The target is large ribosomal subunit protein mL49 from Agaricomycetes.

Target sequence (residues cited without a prefix): MASPTTASIQPLKQLPYLIRRNANSNLPVYTDIRNAGTRHLLNVRNVEGDIDALARDISSSLFPANTSEATKMRIHTIRSRHLVIQGGRWKNEVMDWLQKRGF

Starting antibody Fv (heavy chain H: and light chain L:, each numbered sequentially): VH: EVQLVESGGGLVKPGGSLRLSCAASGFTFSDYRMHWVRQTPEKRLEWVATISNSSFFIYFPDSVKGRFTISRDNAKNSLYLQMNSLRAEDTAVYYCARDATSPKGDSQGGMDVWGQGTTVTVSS VL: DIVMTQTPLSLSVTPGQPASISCKSSQRLQYGDDDDDLNWYLQKPGQSPQLLIYYASNRASGVPDRFSGSGSGTDFTLKISRVEAEDVGVYYCMQNLTIPYTFGGGTKVEIK

Co-folded model of the target and the binder:
Amino acid sequence: MASPTTASIQPLKQLPYLIRRNANSNLPVYTDIRNAGTRHLLNVRNVEGDIDALARDISSSLFPANTSEATKMRIHTIRSRHLVIQGGRWKNEVMDWLQKRGF
Amino acid sequence: EVQLVESGGGLVKPGGSLRLSCAASGFTFSDYRMHWVRQTPEKRLEWVATISNSSFFIYFPDSVKGRFTISRDNAKNSLYLQMNSLRAEDTAVYYCARDATSPKGDSQGGMDVWGQGTTVTVSS
Amino acid sequence: DIVMTQTPLSLSVTPGQPASISCKSSQRLQYGDDDDDLNWYLQKPGQSPQLLIYYASNRASGVPDRFSGSGSGTDFTLKISRVEAEDVGVYYCMQNLTIPYTFGGGTKVEIK
Repeated sequence: MASPTTASIQPLKQLPYLIRRNANSNLPVYTDIRNAGTRHLLNVRNVEGDIDALARDISSSLFPANTSEATKMRIHTIRSRHLVIQGGRWKNEVMDWLQKRGF
Repeated sequence: EVQLVESGGGLVKPGGSLRLSCAASGFTFSDYRMHWVRQTPEKRLEWVATISNSSFFIYFPDSVKGRFTISRDNAKNSLYLQMNSLRAEDTAVYYCARDATSPKGDSQGGMDVWGQGTTVTVSS
Repeated sequence: DIVMTQTPLSLSVTPGQPASISCKSSQRLQYGDDDDDLNWYLQKPGQSPQLLIYYASNRASGVPDRFSGSGSGTDFTLKISRVEAEDVGVYYCMQNLTIPYTFGGGTKVEIK
């Protein structure tokens, strides 16, 4: 690995969380629809590492600040392994967001 | 050795306030979700609060929501419970507890480390 | 709120005999295809609770293999294959799937 003083080489960003693809080589992002179709939950399953950091990064960067989406988004966790996102139908946005970060 | 030590309990009148502290040692405190659990004089266990490793997630039951706040200082390896508007029903031994789930660990669960408890008595 | 019901309220056991404690939840304790979010704790006289079992059937570190947990969904059991004097205390089941997290009322185990 090159020294930090070598301007032509930067190390890859190390994220404090990891999301592995499922057995079908897909990101483990699943829609769960409740209340007869009126409540959409988006699950990011089997998060390894610091799930708080993942939640913070999604909350701050999935949508631009001051958008309706950013203000409606609510995030919680299940057993610190599954991230649950509510407030919109955002599967594609979350998938793209994860792919851009190398997952 | 992994250890949690609570302090700050005492006798307080209804409507009063107390701040409990929990000092952690022997593990990387900032990796772990933490809980407060209380045990009533009738020996019932009641979950009181949860705070995630970076304080991003905080949860309470309805019985204490709005009256209690939970916080942590990861630089000081310390967990706190601020209890306001105390009622007789809040009389209990208060435990801090570590959640076994760690960002760097795997599939463990439950509250695997408990302190010795600190007693709160709310009485006229 | 998920109600956790333990039976019996108390057990008096001859040393060396088995013991069995039931815990029933008012709702399923499983998220997706994960293990059940059911834990067992023992509180020995004068001590803090200590974790025995997590995810319904996994023994916590240092817990003797005479303790076993089983069950799924809403019906869970803690078994002690041979009760020893050190096993005296109150046993609590607990769910941590759904807020508020809730405990069973406890089962007191005594030696007769």

Every structure and effect on binding described here is a computational prediction rather than a measurement.

## Trial 1: H:F57->W

The change H:F57->W in CDR-H2 gives a large predicted loss against the starting design. The phenylalanine lies against D52 and A55 of the target helix and the strand residues I75, H76 and T77. The variant cannot be placed reliably, possibly because an indole is too bulky for this junction.

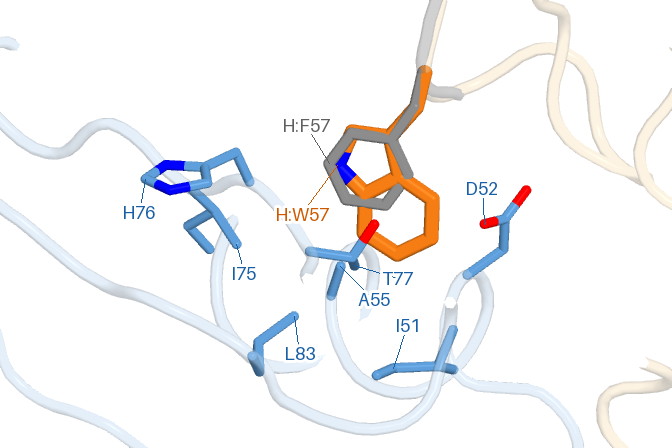
H:F57->W overlaid on the earlier pose near A55, I75 and H76, with the old side chain gray, the new one orange and target residues blue. Here and below, any dashes link polar atoms that lie close in one sampled model; the text goes by what most predictions agree on, which may be fewer bonds.

## Trial 2: H:S52->N/L:Y31->S

With H:S52->N/L:Y31->S, computed binding goes down sharply. Originally, H:S52 hydrogen-bonds to D52, while L:Y31 in CDR-L1 hydrogen-bonds to N43 and rests on I78 and H82. Asparagine may crowd the first site and serine may fall short of the second, but no dependable complex emerges, and their effects cannot be separated.

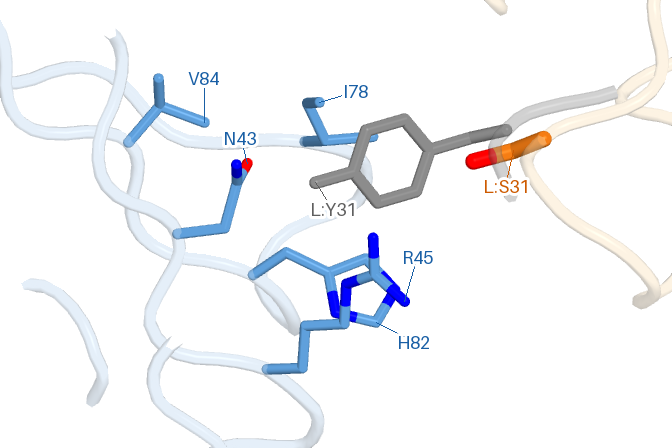
L:Y31->S superimposed on the earlier pose beside N43, I78 and H82.

## Trial 3: H:F56->N

The variant H:F56->N underperforms badly in silico. This CDR-H2 phenylalanine covers D52, A55 and R56 on the helix. With asparagine the binding mode becomes uncertain, which suggests that a small polar amide cannot replace the ring's broad nonpolar surface.

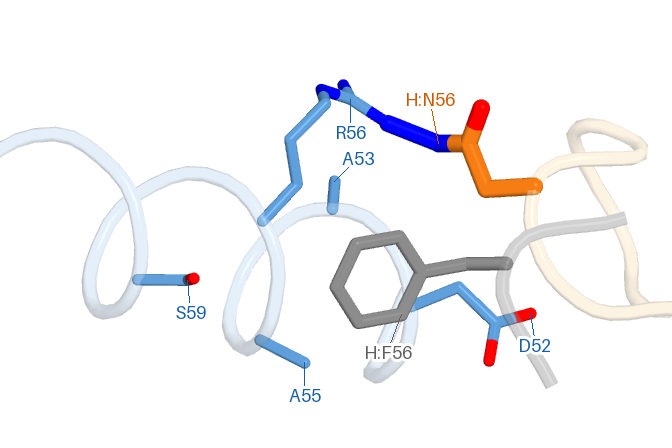
H:F56->N with target residues D52, A55 and R56.

## Trial 4: H:R33->W/H:S54->Y

Predicted affinity is far lower for H:R33->W/H:S54->Y. In the starting design, H:R33 of CDR-H1 touches and hydrogen-bonds to S80, and H:S54 of CDR-H2 hydrogen-bonds to D52 and R56. Both polar side chains give way to large aromatics, and without a trustworthy pose this trial alone cannot assign the loss to either.

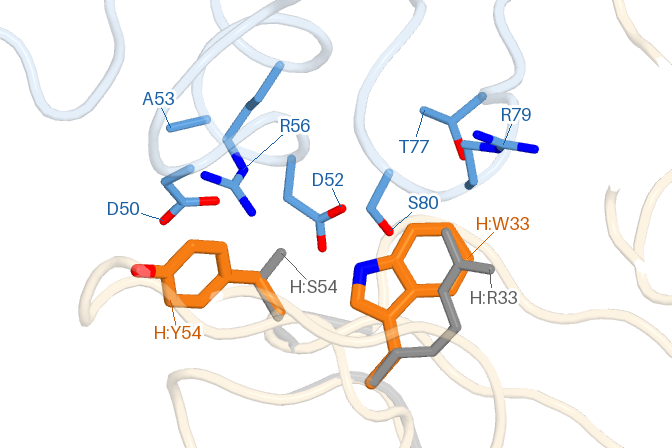
H:R33->W/H:S54->Y laid over the earlier pose near D52, R56 and S80.

## Trial 5: H:S52->D

The modelled interface deteriorates severely with H:S52->D. The serine hydroxyl can donate a hydrogen bond to D52, whereas aspartate would set one carboxylate against another. Repulsion is a plausible cause, although the variant's placement is too uncertain to show it.

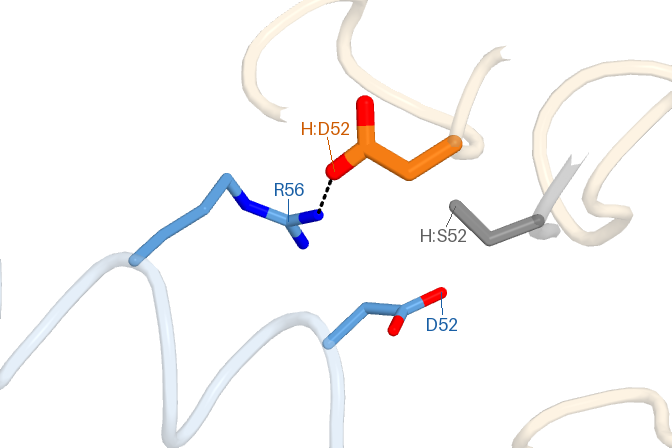
H:S52->D beside target residues D52 and R56.

## Trial 6: L:Y31->Q

A large predicted loss follows L:Y31->Q. Glutamine could in principle replace the hydrogen bond to N43, but it lacks the flat ring that lies against I78 and H82. The antibody finds no well-defined position, so hydrogen-bonding ability alone appears insufficient.

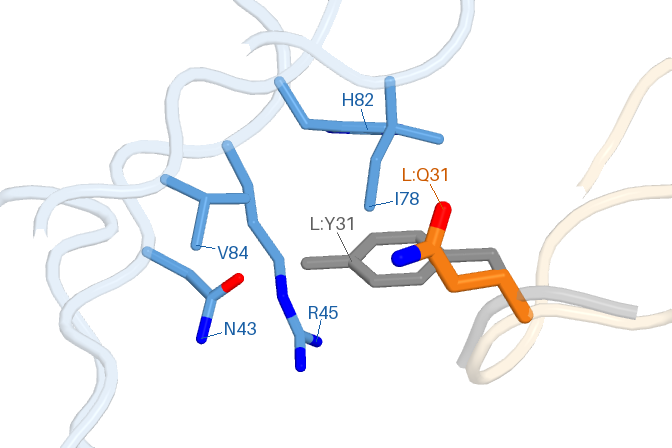
L:Y31->Q overlaid on the earlier pose near N43, I78 and H82.

## Trial 7: L:Y31->L

Computed binding also falls steeply with L:Y31->L. Leucine is hydrophobic but offers N43 no hydroxyl, and again no reliable complex results. Together with the glutamine variant, this suggests that the site favors tyrosine's combination of a ring and a polar tip.

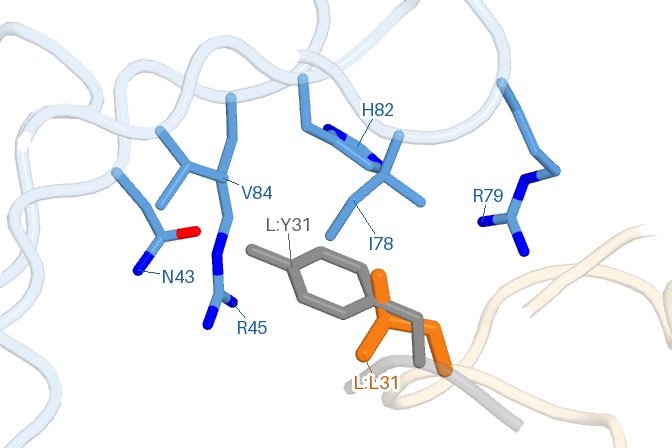
L:Y31->L among target residues N43, R45, I78 and H82.

## Trial 8: L:L97->Y

The CDR-L3 change L:L97->Y underperforms by a wide margin in silico, so the starting sequence remains the working design. Leucine only grazes I78, and that marginal contact does not explain so large a loss. Tyrosine may need more room than is available, but its contacts cannot be established.

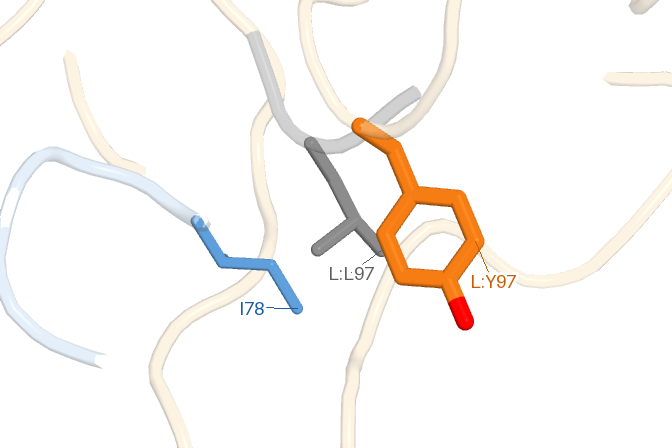
L:L97->Y next to target residue I78.

## Trial 9: H:R33->W

On its own, H:R33->W gives a predicted gain and enters the working design. Tryptophan gives up the hydrogen bond to S80 but lies against both S80 and T77, and this broader packing probably outweighs the lost bond. Nearby, H:S52 gains packing against D52 while H:S54 and H:F56 lose theirs, and H:F56 reaches S59. The result points to H:S54->Y as the likely liability in trial 4.

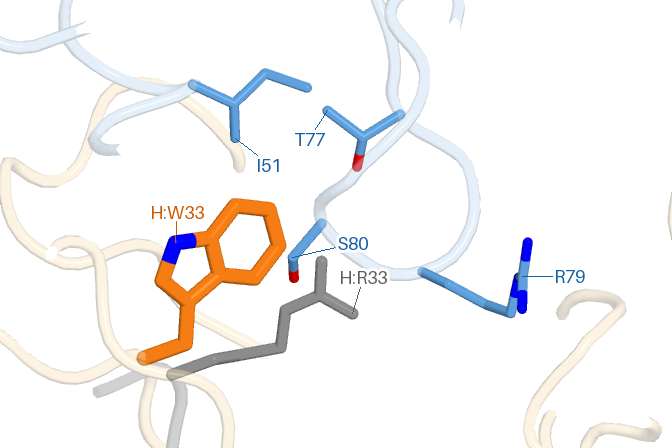
H:R33->W with target residues T77, R79 and S80.

## Trial 10: H:F57->L

Predicted affinity is essentially unchanged by H:F57->L, and the change is not kept. Phenylalanine contacts D52, A55, I75, H76, T77 and L83 in the working design, whereas leucine retains only A55. H:W33 also leaves S80 and H:N53 loses a backbone hydrogen bond to D52, while L:Y31 gains a bond to R45. The thinner contacts do not readily explain the level outcome.

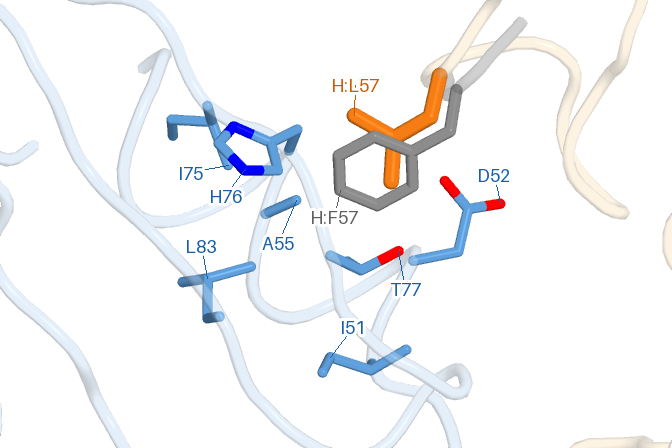
H:F57->L amid target residues A55, I75, H76 and L83.

## Trial 11: H:S52->K

With H:S52->K, the modelled interface deteriorates greatly. Serine sits against D52 and hydrogen-bonds to it, and although lysine complements that residue's charge, the variant has no convincing pose. Since both charges fare poorly here, small size seems to matter more than electrostatics.

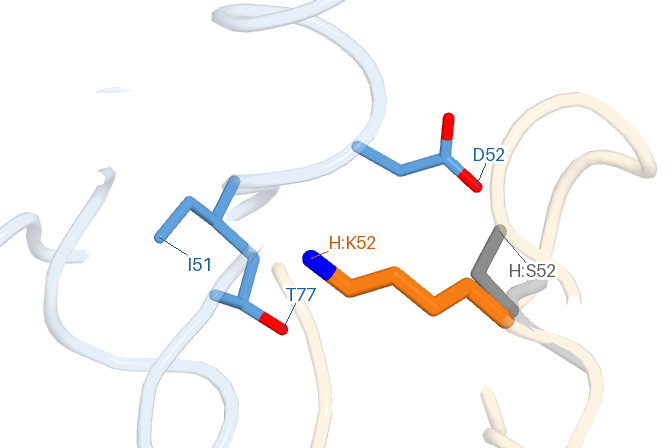
H:S52->K superimposed on the earlier pose near I51, D52 and T77.

## Trial 12: H:T101->Y/H:S107->R

The CDR-H3 pair H:T101->Y/H:S107->R outperforms the working design in silico, and both changes are carried forward. Threonine only brushes S80, and serine has no persistent partner. Tyrosine now rests on S80 and hydrogen-bonds to the G49 backbone, while arginine meets E48, though it also approaches the like-charged R81. Longer reach toward the target's loops may explain the gain, but neither change can be credited alone.

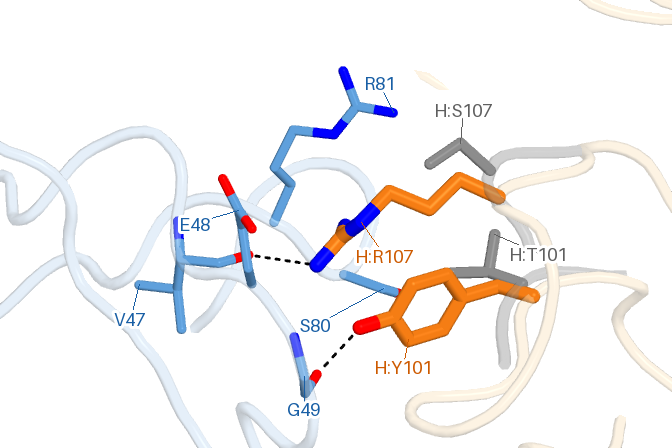
H:T101->Y/H:S107->R with target residues E48, G49, S80 and R81.

## Trial 13: H:F57->D

Computed binding goes far down with H:F57->D. The ring spanning helix and strand is replaced by a short charged group, and the complex is no longer predicted with confidence. A carboxylate is probably ill suited both to the nonpolar A55 and I75 and to the acidic D52.

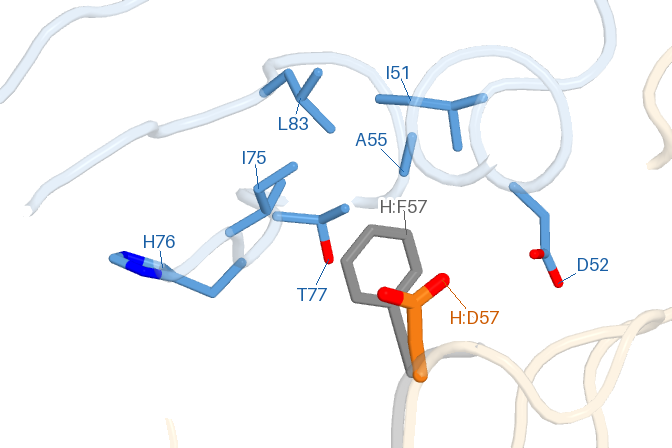
H:F57->D laid over the earlier pose near D52, A55 and I75.

## Trial 14: H:N53->G/H:S54->E

The pair H:N53->G/H:S54->E brings a heavy predicted loss. H:N53 hydrogen-bonds to D50 and D52, and H:S54 to D52 and R56. Glycine removes a side chain from this network and glutamate adds negative charge beside D52. Either could be responsible, and no reliable structure is available to distinguish them.

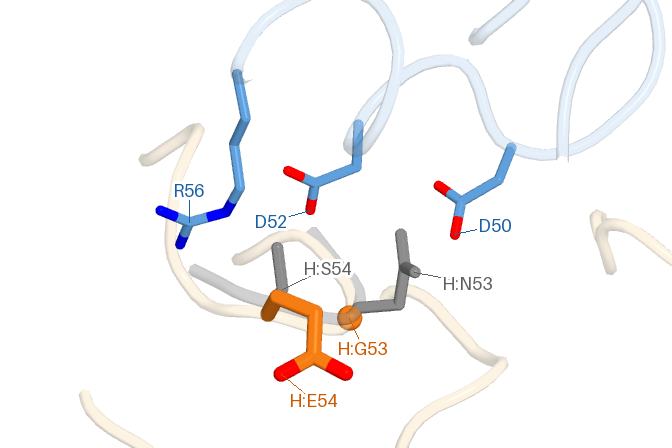
H:N53->G/H:S54->E overlaid on the earlier pose beside D50, D52 and R56.

## Trial 15: H:F57->M

The variant H:F57->M roughly matches the working design in silico and is not adopted. Methionine keeps only H76 of the ring's partners. H:W33 loses S80, H:R107 loses E48 and H:N53 loses its backbone bond to D52, while H:Y101 gains a hydrogen bond to the I51 backbone. As with leucine, a medium-sized hydrophobic residue appears adequate despite its sparser contacts.

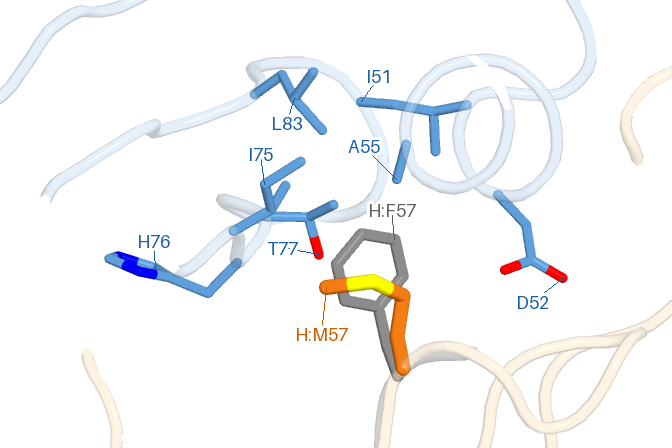
H:F57->M among target residues A55, I75, H76 and T77.

## Trial 16: H:Y101->Q/L:D34->W

Predicted affinity is lower with H:Y101->Q/L:D34->W. H:Y101 engages G49 and S80, while L:D34 in CDR-L1 forms salt bridges with R79 and R81 and a hydrogen bond with H82. Neither replacement holds a lasting contact, and H:R107 comes away from E48, so both changes may contribute.

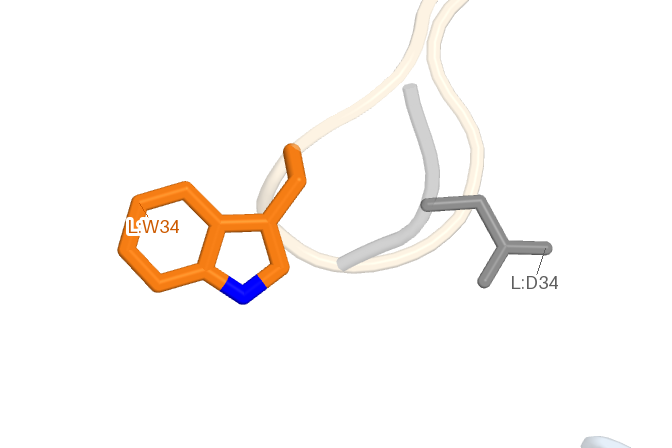
L:D34->W with the previous binder overlaid on the new pose and no target residue near enough to draw.

## Trial 17: L:D34->Y

The single change L:D34->Y also lowers computed binding. Tyrosine leans on N46 and H82 but forfeits the salt bridges to R79 and R81 and the hydrogen bond to H82. On this basic patch, neutral packing seems a poor substitute for a complementary charge.

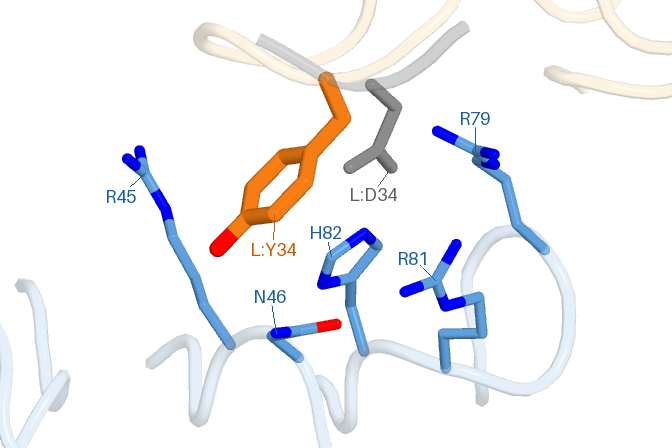
L:D34->Y with target residues N46, R79, R81 and H82.

## Trial 18: H:P103->V

The modelled interface improves with H:P103->V in CDR-H3, and the change is retained. Valine touches G49 and D50 just as proline does, so the local contacts do not explain the gain. Elsewhere, H:S54 and H:F56 regain packing against D52, a backbone hydrogen bond to D52 passes from H:N53 to H:F56, and the contacts of H:F56 with S59 and H:R107 with E48 disappear. Releasing proline's backbone constraint may let the heavy chain settle differently on the helix.

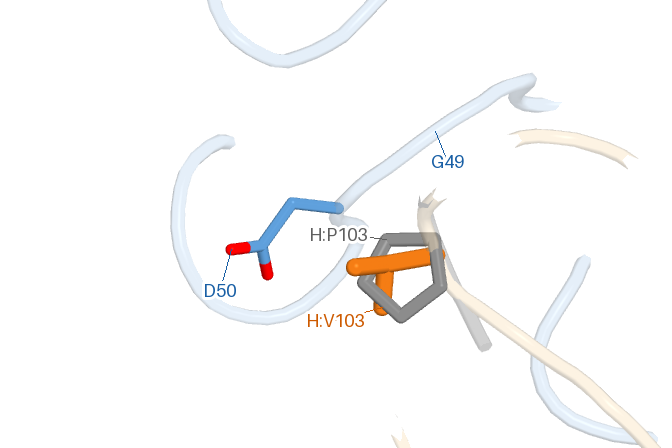
H:P103->V beside target residues G49 and D50.

## The final design and the target's preferences

The best design overall carries H:R33->W/H:T101->Y/H:P103->V/H:S107->R. Its predicted affinity is far higher than that of the starting design, and its interface is modelled with confidence.

Final sequence: VH: EVQLVESGGGLVKPGGSLRLSCAASGFTFSDYWMHWVRQTPEKRLEWVATISNSSFFIYFPDSVKGRFTISRDNAKNSLYLQMNSLRAEDTAVYYCARDAYSVKGDRQGGMDVWGQGTTVTVSS VL: DIVMTQTPLSLSVTPGQPASISCKSSQRLQYGDDDDDLNWYLQKPGQSPQLLIYYASNRASGVPDRFSGSGSGTDFTLKISRVEAEDVGVYYCMQNLTIPYTFGGGTKVEIK

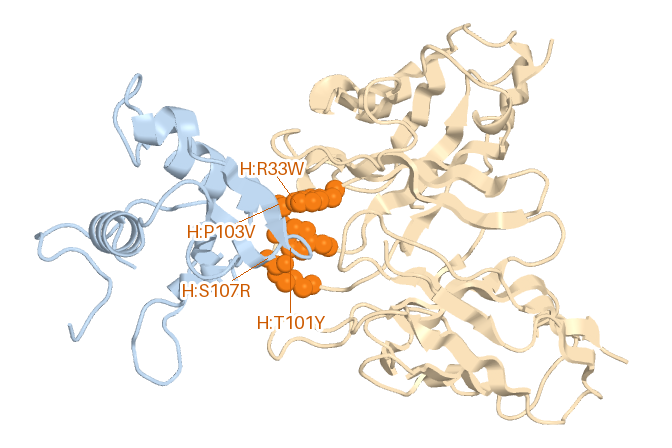
The final complex, with the target pale blue, the binder pale orange and side chains that differ from the start as orange spheres.

Around D50, D52 and R56, the predictions favor compact, neutral hydrogen-bonding residues at H:S52, H:N53 and H:S54. Nonpolar packing surrounds this network, with phenylalanine at H:F56, tryptophan at H:W33 against T77 and S80, and a medium-sized hydrophobic residue at H:F57, where leucine and methionine do about as well. The unvaried H:Y59 adds contacts with H76 and T77. In CDR-H3, the predictions prefer H:V103 over G49 and D50, along with H:Y101 and H:R107 as a pair.

In the light chain, they favor tyrosine at L:Y31 for N43, I78 and H82, and an acidic residue at L:D34, which engages R79 alongside the unvaried L:D35, L:D37 and L:Y55. They argue against charge at H:S52, a small polar residue at H:F56, tryptophan or aspartate at H:F57, loss of the L:Y31 ring, and tyrosine at L:D34 or L:L97. On the less direct evidence of paired changes, they also disfavor bulk or negative charge at H:S54.